# Substitutions in a minibinder directed at a mannose-6-phosphate isomerase domain protein

The target was a mannose-6-phosphate isomerase type II C-terminal domain-containing protein from a Candidatus Saccharibacteria bacterium.

Target sequence: MIFHKLTEDSESSKHGFVARPWGKFIVLDTVHDKNDTVHRQKLLAIKPNVALQLHKHTGYAELWIGESEFDYTLENDKGELITATAKPFSRVFVPKNRKHTIINNNNKELRIFELQTGIIRDDDNIKFD

Starting binder sequence: MTLEEIIEGMTREEAIEAIRELRRKFRKSRSKAELAEINGIIARIAVKHGLDSLEELQELVRE

Computed backbone of the complex, before any changes:
């Protein structure tokens, strides 16, 4: 029953952006490359004083550029969770299979220009507490 | 002249057209490095010229 109506893609088509508990995003462009690799450009708008749930993706990597300073947690190559602060317009690279989250500790909306690269499936989102 | 100086020197209308051109180049690119660079330049232009609301940017990237 539920799987006969894929609301995420339909909502994107109708409204141009996708709502989430942490905020919203739009997909700006999508490029198909060799070997089923996709490059998908998103603009994320993260609510004030919100952190995304810690999660990972198995099929794709991410590159983040924030319009302002933001905090994030990222698993390093030793499996350790490291919390750091990105400067405005600096690039944060998230390899496949690395636990990560974005943290907006500000009273203002945080905007992230995100580029996703790899085998992209919308159900590829493994959450952790 | 640095990229940041070029972006600062744009009018708002020039910035809008630059984002549209960069989006066209993005759609034609097959290079991970080029796509990442285009994403960064779009981000800088959009923020500098106040074009970074989801609603406004969405309208700007439609033809």
């Amino acid at each position: 029953m539920i799987f006969h109506k894929l609301t995420e893609d339909s909502e994107s088509s109708k409204h141009g952006f996708v709502a989430r508990p942490w905020g919203k995003f739009i997909v700006l462009d999508t490029v198909h490359d060799k070997n089923d690799t996709v490059h998908r450009q998103k603009l994320l708008a993260i609510k004030p004083n919100v952190a995304l749930q810690l999660h990972k993706h198995t099929g794709y990597a991410e590159l983040w550029i924030g319009e302002s300073e933001f905090d994030y947690t990222l698993e390093n190559d030793k499996g350790e969770l490291i919390t750091a602060t990105a400067k405005p317009f600096s690039r944060v690279f998230v390899p496949k299979n690395r636990k990560h989250t974005i943290i907006n500790n500000n009273n203002k909306e945080l905007r992230i220009f995100e580029l996703q690269t790899g085998i992209i499936r919308d159900d590829d989102n493994i959450k952790f507490d | 002249m640095t990229l940041e100086e070029i972006i600062e020197g744009m009018t708002r209308e020039e910035a809008i057209e630059a984002i549209r051109e960069l989006r066209r180049k993005f759609r034609k690119s097959r290079s991970k490095a080029e796509l990442a660079e285009i994403n960064g330049i779009i981000a800088r232009i959009a923020v500098k010229h106040g074009l970074d609301s989801l609603e406004e940017l969405q309208e700007l990237v439609r033809e």

All structures and effects on binding described here were computed predictions, and none was measured.

1. For binding to the target, changing arginine 27 to glutamine and arginine 44 to glutamate was predicted to be harmful. Binder Arg27 had formed a salt bridge with target Asp29, which glutamine replaced with a hydrogen bond. Binder Glu44 lay against target Phe89, as the arginine had. Losing the charge pair was a plausible cause, although the substitutions were not separated. The starting design remained the current lead.

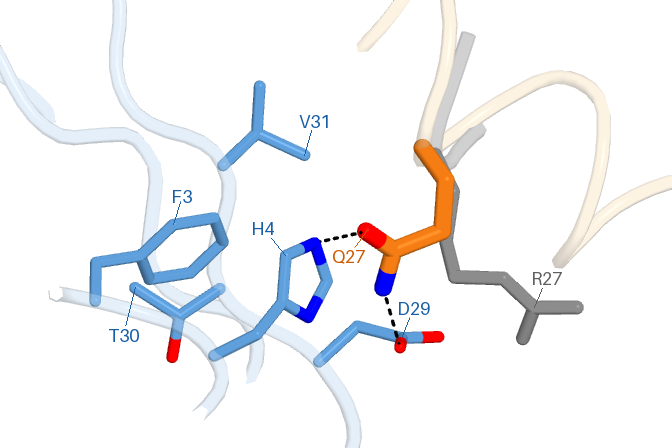
Arginine 27 to glutamine near target Asp29, Thr30 and Val31, with the old side chain in gray, the new one in orange and target residues in blue. In every panel, a dashed line is a polar contact in that particular model; some don't hold up in repeat predictions, and the text doesn't count them.

2. In the predictions, changing arginine 27 to alanine and alanine 43 to aspartate appeared to compromise binding severely. No reliable complex was obtained, and the variant was dropped. Alanine could not pair with target Asp29, and aspartate introduced a charge where binder Ala43 had rested on the nonpolar ring of target Phe113. Either might have been responsible.

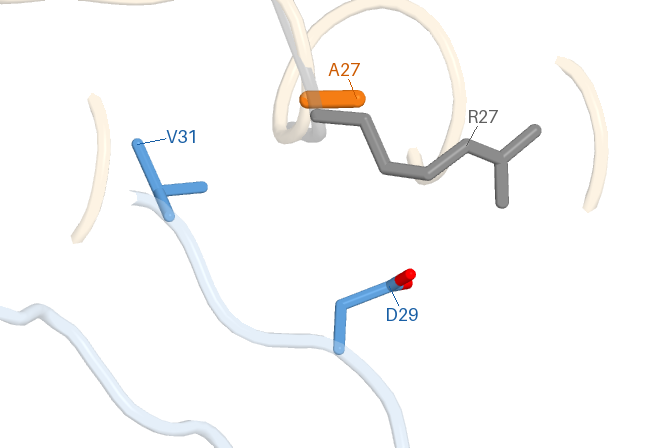
Arginine 27 to alanine near target Asp29 and Val31, overlaid on the earlier design's pose.

3. When the binder took on phenylalanine 26 to alanine and glutamine 58 to asparagine, the computed result was a large loss of binding. The variant could not be placed on the target with confidence and was discarded. Binder Phe26, in the second helix, had covered target Asp29, Val31, Gln41 and Leu115, whereas binder Gln58 only grazed target His15, Gly16, Phe17 and Ile26. Removal of the aromatic ring was therefore the likelier cause.

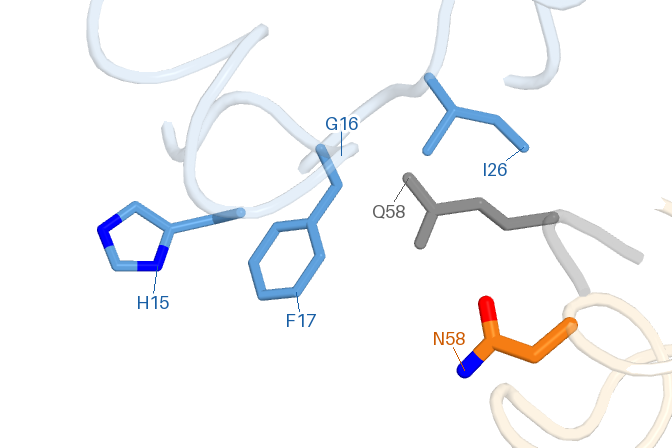
Glutamine 58 to asparagine near target His15, Gly16, Phe17 and Ile26, overlaid on the earlier design's pose.

4. The asparagine 39 to histidine variant, built from the current lead, was predicted to bind neither more strongly nor more weakly. In the binder's third helix, the new ring kept the hydrogen bond to target Gln41, added one to the backbone of target Phe113, and met target Ile65, Phe113, Glu114 and Leu115. Binder Arg30 lost contact with target Val31. The added contacts brought no evident net benefit, and the lead was unchanged.

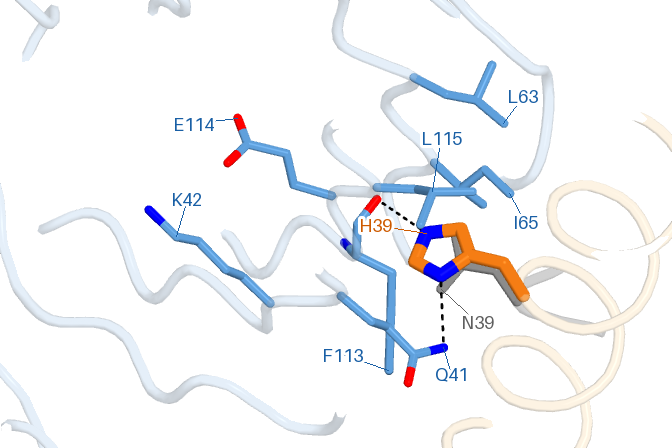
Asparagine 39 to histidine among target Gln41, Ile65, Phe113, Glu114 and Leu115.

5. The predicted affinity conferred by arginine 23 to isoleucine with glutamate 37 to glutamine trailed far behind that of the current lead. The variant had no dependable binding pose and was rejected. Binder Arg23 had made a salt bridge with target Asp29 and a hydrogen bond to the backbone of target Leu28, neither of which an isoleucine side chain could supply. Binder Glu37 had only brushed target Arg91, so the arginine was probably the greater loss.

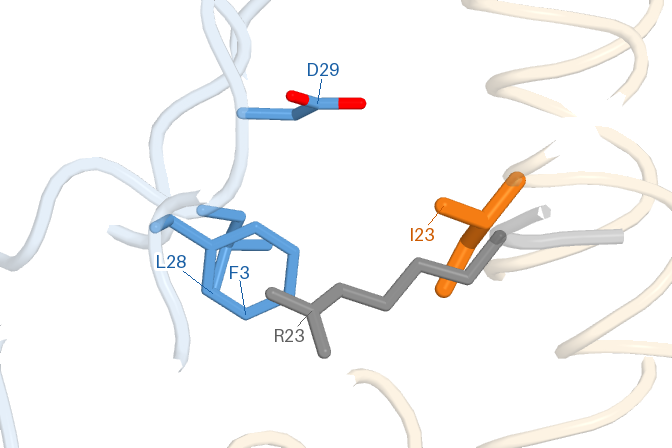
Arginine 23 to isoleucine near target Phe3, Leu28 and Asp29.

6. Against the current lead, leucine 35 to lysine with leucine 57 to lysine was predicted to make a much poorer binder. Its position on the target was uncertain, and it was not pursued. Binder Leu35 had leaned on target His39, and binder Leu57, in the fourth helix, on target Leu43 and Phe113. Burying a charge against those last residues would presumably have been costly, though the change at position 35 may also have contributed.

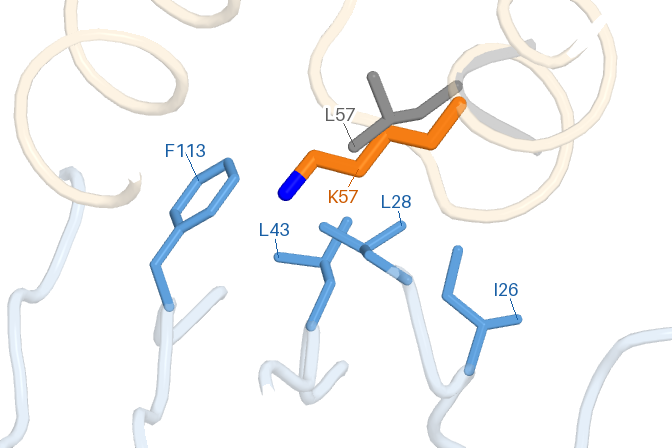
Leucine 57 to lysine near target Ile26, Leu28, Leu43 and Phe113, overlaid on the earlier design's pose.

7. Changing serine 29 to glutamate and leucine 54 to asparagine was computed to be very harmful to binding. No credible complex emerged, and neither substitution was kept. Binder Ser29, in a loop, had scarcely reached target Val31. Binder Leu54, by contrast, had nestled among target Phe17, Lys24, Phe25, Ile26, Leu43 and Ala45. A polar amide in this largely hydrophobic pocket was the more probable explanation.

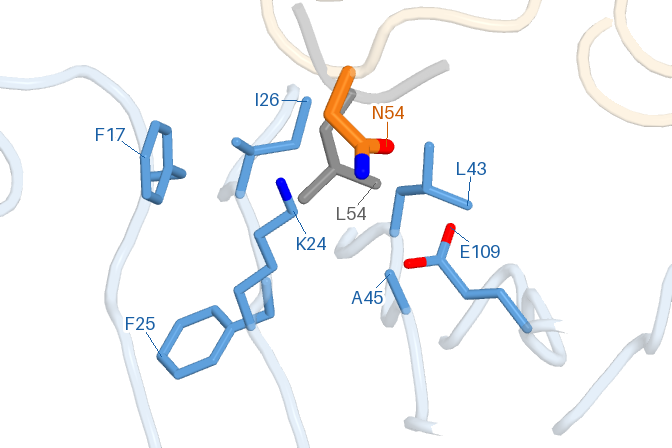
Leucine 54 to asparagine near target Phe17, Lys24, Phe25, Ile26, Leu43 and Ala45, overlaid on the earlier design's pose.

8. As modelled, asparagine 39 to histidine together with valine 61 to isoleucine appeared to boost binding. Binder His39 sat much as in variant 4, hydrogen bonded to target Gln41 and the Phe113 backbone, and binder Arg30 again left target Val31. Binder Ile61 met target Leu28, as the valine had, but with a larger nonpolar side chain. Because histidine alone had been neutral, the gain probably came from the isoleucine or from the combination. This variant became the current lead.

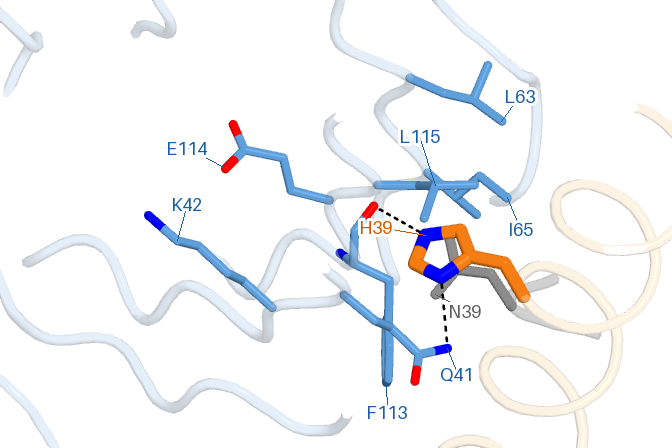
Asparagine 39 to histidine beside target Gln41, Ile65, Phe113, Glu114 and Leu115.

9. Once the binder took on leucine 57 to methionine, the predicted result was a large improvement in binding. Binder Leu57 had touched target Leu28, Leu43 and Phe113. Methionine kept Leu28 and Leu43 but exchanged Phe113 for target Ile26. Elsewhere, binder Asp52 gained contact with target Phe113, and binder His39 lost target Ile65. The flexible, unbranched and nonpolar side chain may have fitted this patch of the target's strands more closely. The substitution was carried forward.

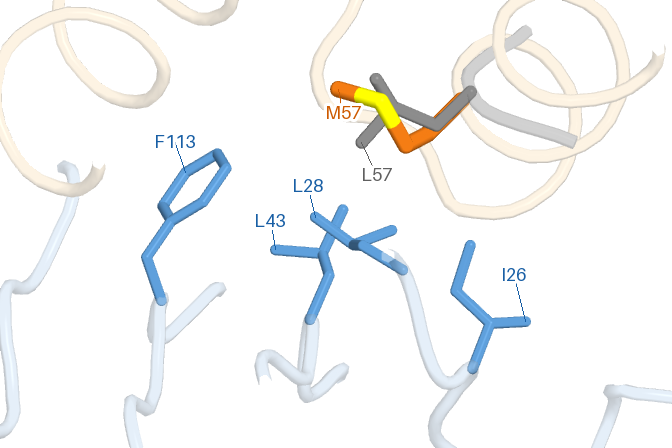
Leucine 57 to methionine among target Ile26, Leu28, Leu43 and Phe113.

10. The variant with alanine 36 to isoleucine and glycine 40 to serine was predicted to bind more strongly than the current lead. Binder Ala36 had hardly reached target Leu63, Arg91 and Leu115, whereas isoleucine settled against Leu63 and Arg91. Binder Ser40 only skimmed target Ile65 and Arg91, and binder Lys32 regained contact with target Thr117. Better filling at position 36 was the apparent explanation, but replacing glycine might also have steadied the helix. Both substitutions entered the lead.

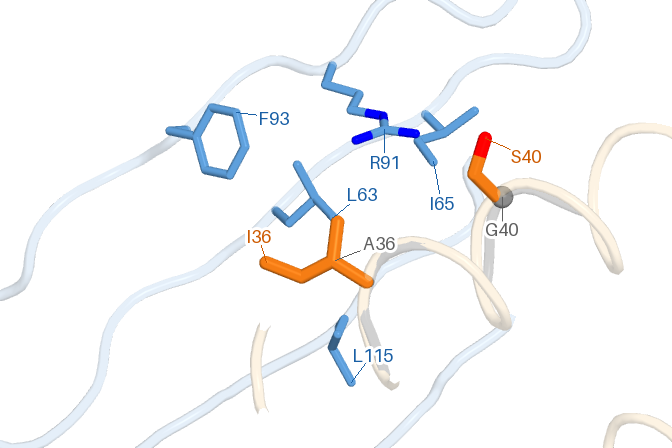
Alanine 36 to isoleucine and glycine 40 to serine near target Leu63, Ile65, Arg91 and Leu115.

11. The computed affinity conferred by arginine 27 to lysine roughly equalled that of the current lead. Like the arginine, binder Lys27 lay against target Asp29 and formed a salt bridge with it. Taken with variants 1 and 2, this suggested that positive charge mattered more here than the particular side chain. Arginine was retained.

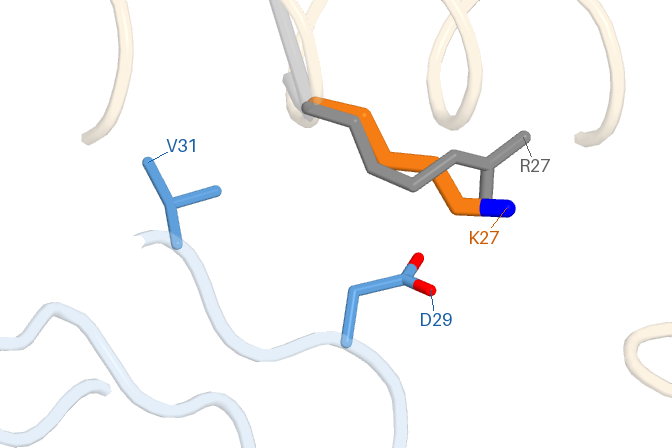
Arginine 27 to lysine near target Asp29 and Val31.

12. Against the current lead, glutamine 58 to glutamate was predicted to leave binding essentially unchanged. By this stage, binder Gln58 touched target Phe17 and hydrogen bonded to the backbone of target His15. Glutamate lost that bond, kept Phe17 and reached target Ile26. The bond was apparently dispensable or offset by the new contact, and the lead stayed as it was.

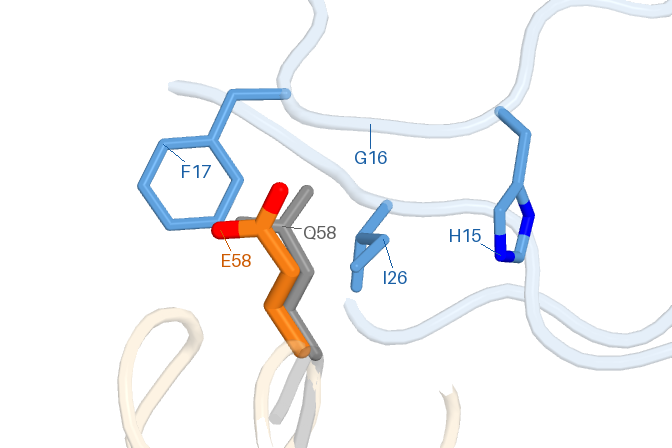
Glutamine 58 to glutamate near target His15, Gly16, Phe17 and Ile26.

13. For binding to the target, leucine 35 to asparagine was predicted to be detrimental. The binder's leucine had rested against target His39, and asparagine hydrogen bonded to it instead. Binder Arg23, Phe26 and Arg27 also gained contacts, with the target's Leu28 backbone, His39 and Val31, respectively. These evidently did not compensate, perhaps because nonpolar cover of the ring was worth more than a hydrogen bond. Leucine was kept.

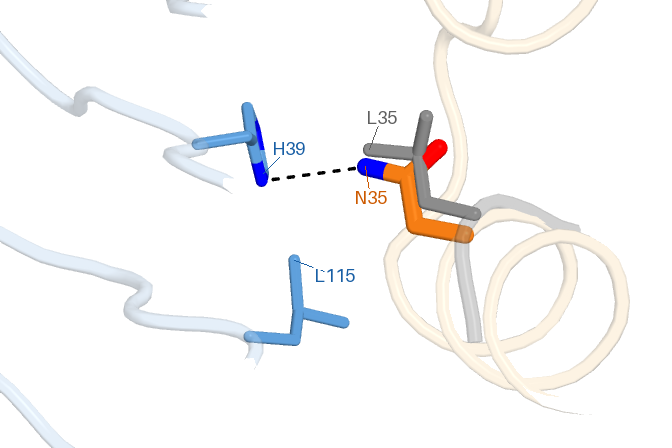
Leucine 35 to asparagine near target His39 and Leu115.

14. In the predictions, arginine 27 to lysine with serine 40 to glutamine appeared to be neutral. Binder Lys27 again preserved the salt bridge to target Asp29. Unlike the short serine, binder Gln40 lay against target Ile65 and Arg91 and hydrogen bonded to Arg91 and the target's Phe89 backbone. Since lysine alone had been neutral, these contacts seemed to add little, possibly because they displaced equally good bonds to water. Neither substitution was adopted.

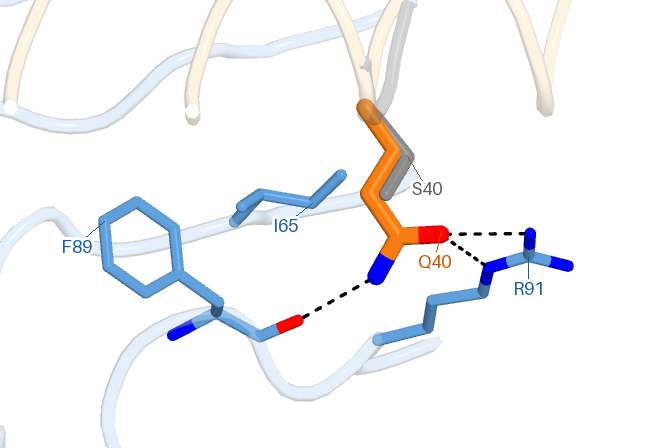
Serine 40 to glutamine near target Ile65, Phe89 and Arg91.

15. With arginine 30 to phenylalanine and valine 47 to leucine, the modelled result was a large loss of binding. Binder Arg30 had just grazed target Asp33, while Phe30 touched target Lys34 and made a backbone-to-backbone hydrogen bond with it. Binder Leu47 kept the valine's contacts with target Glu67, Phe89 and Phe113 and added Ile65 and Gly66. Despite further gains by binder Leu35, Ser40 and Ala43, binder Ile36 lost target Leu63 and Arg91, and binder Lys32 lost target Thr117. Either substitution might have shifted the third helix, and both were rejected.

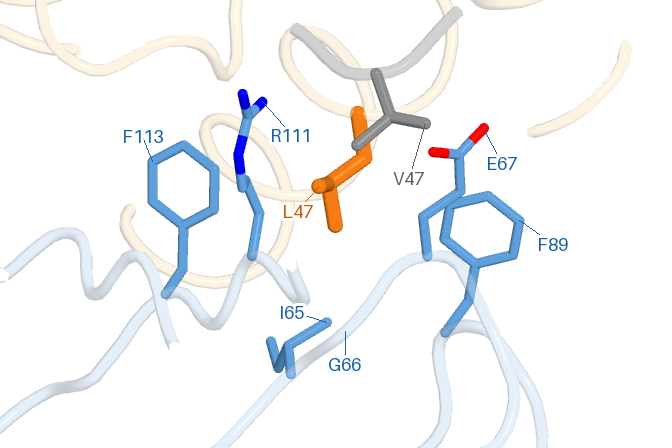
Valine 47 to leucine among target Ile65, Gly66, Glu67, Phe89 and Phe113.

16. The variant with aspartate 52 to tyrosine and methionine 57 to tryptophan was predicted to bind more weakly than the current lead. In a binder loop, Tyr52 kept the backbone hydrogen bond to target Arg111 and removed a negative charge near target Glu67, but lost the Arg111 salt bridge and contact with target Phe113. Binder Trp57 retained target Leu28 and Leu43 but not Ile26. Binder Ala46 and Val47 also left target Phe113, and binder Leu54 left target Phe25. The bulky rings may have held the surfaces apart, and the variant was set aside.

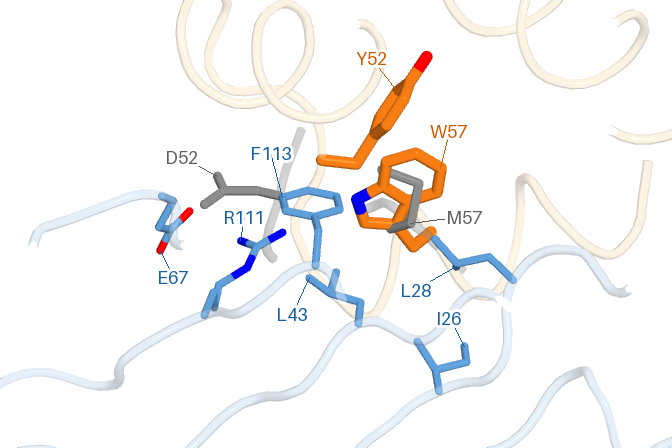
Methionine 57 to tryptophan and aspartate 52 to tyrosine near target Ile26, Leu28, Leu43, Glu67, Arg111 and Phe113.

The best design overall was variant 10, which carried Ile36, His39, Ser40, Met57 and Ile61. Its interface was modelled with confidence, and it was predicted to bind far better than the starting design.

Final binder sequence: MTLEEIIEGMTREEAIEAIRELRRKFRKSRSKAELIEIHSIIARIAVKHGLDSLEEMQELIRE

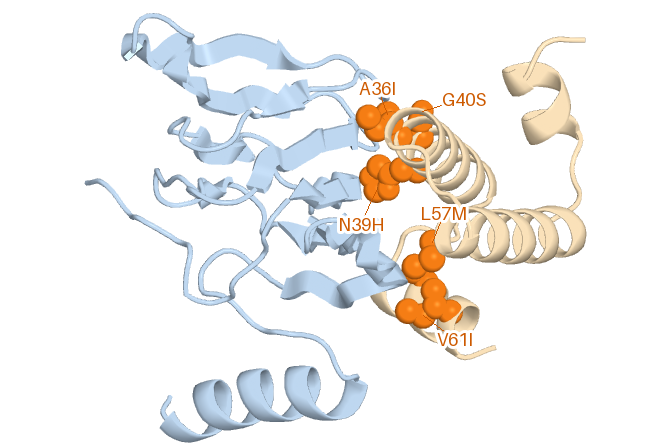
The final complex, with the target in pale blue, the binder in pale orange and side chains that differ from the start as orange spheres.

The predictions favored close nonpolar coverage of the target's strands. In the binder's fourth helix, this meant Leu54 in the pocket by target Phe17, Ile26 and Leu43, Ile61 on target Leu28, and, most clearly, flexible Met57 across target Ile26, Leu28 and Leu43. Elsewhere, the preferred binder residues were aromatic Phe26 over target Val31 and Leu115, Leu35 on target His39, Ile36 on target Leu63 and Arg91, and compact Ala43 and Val47 by target Phe113.

Around these contacts, the predictions favored complementary charges: binder Arg23 and either arginine or lysine at position 27 facing target Asp29, and binder Asp52 facing target Arg111. Binder His39 supplied hydrogen bonds to target Gln41 and the Phe113 backbone but was neutral alone, and binder positions 40 and 58 tolerated some polar alternatives. The changes to avoid were polar or charged side chains at binder positions 35, 43, 54 and 57, loss of the ring at 26 or of the salt bridges, and bulkier residues at 30, 47, 52 or 57, although most of these were tested only in pairs. Extra hydrogen bonds did not by themselves improve predicted binding.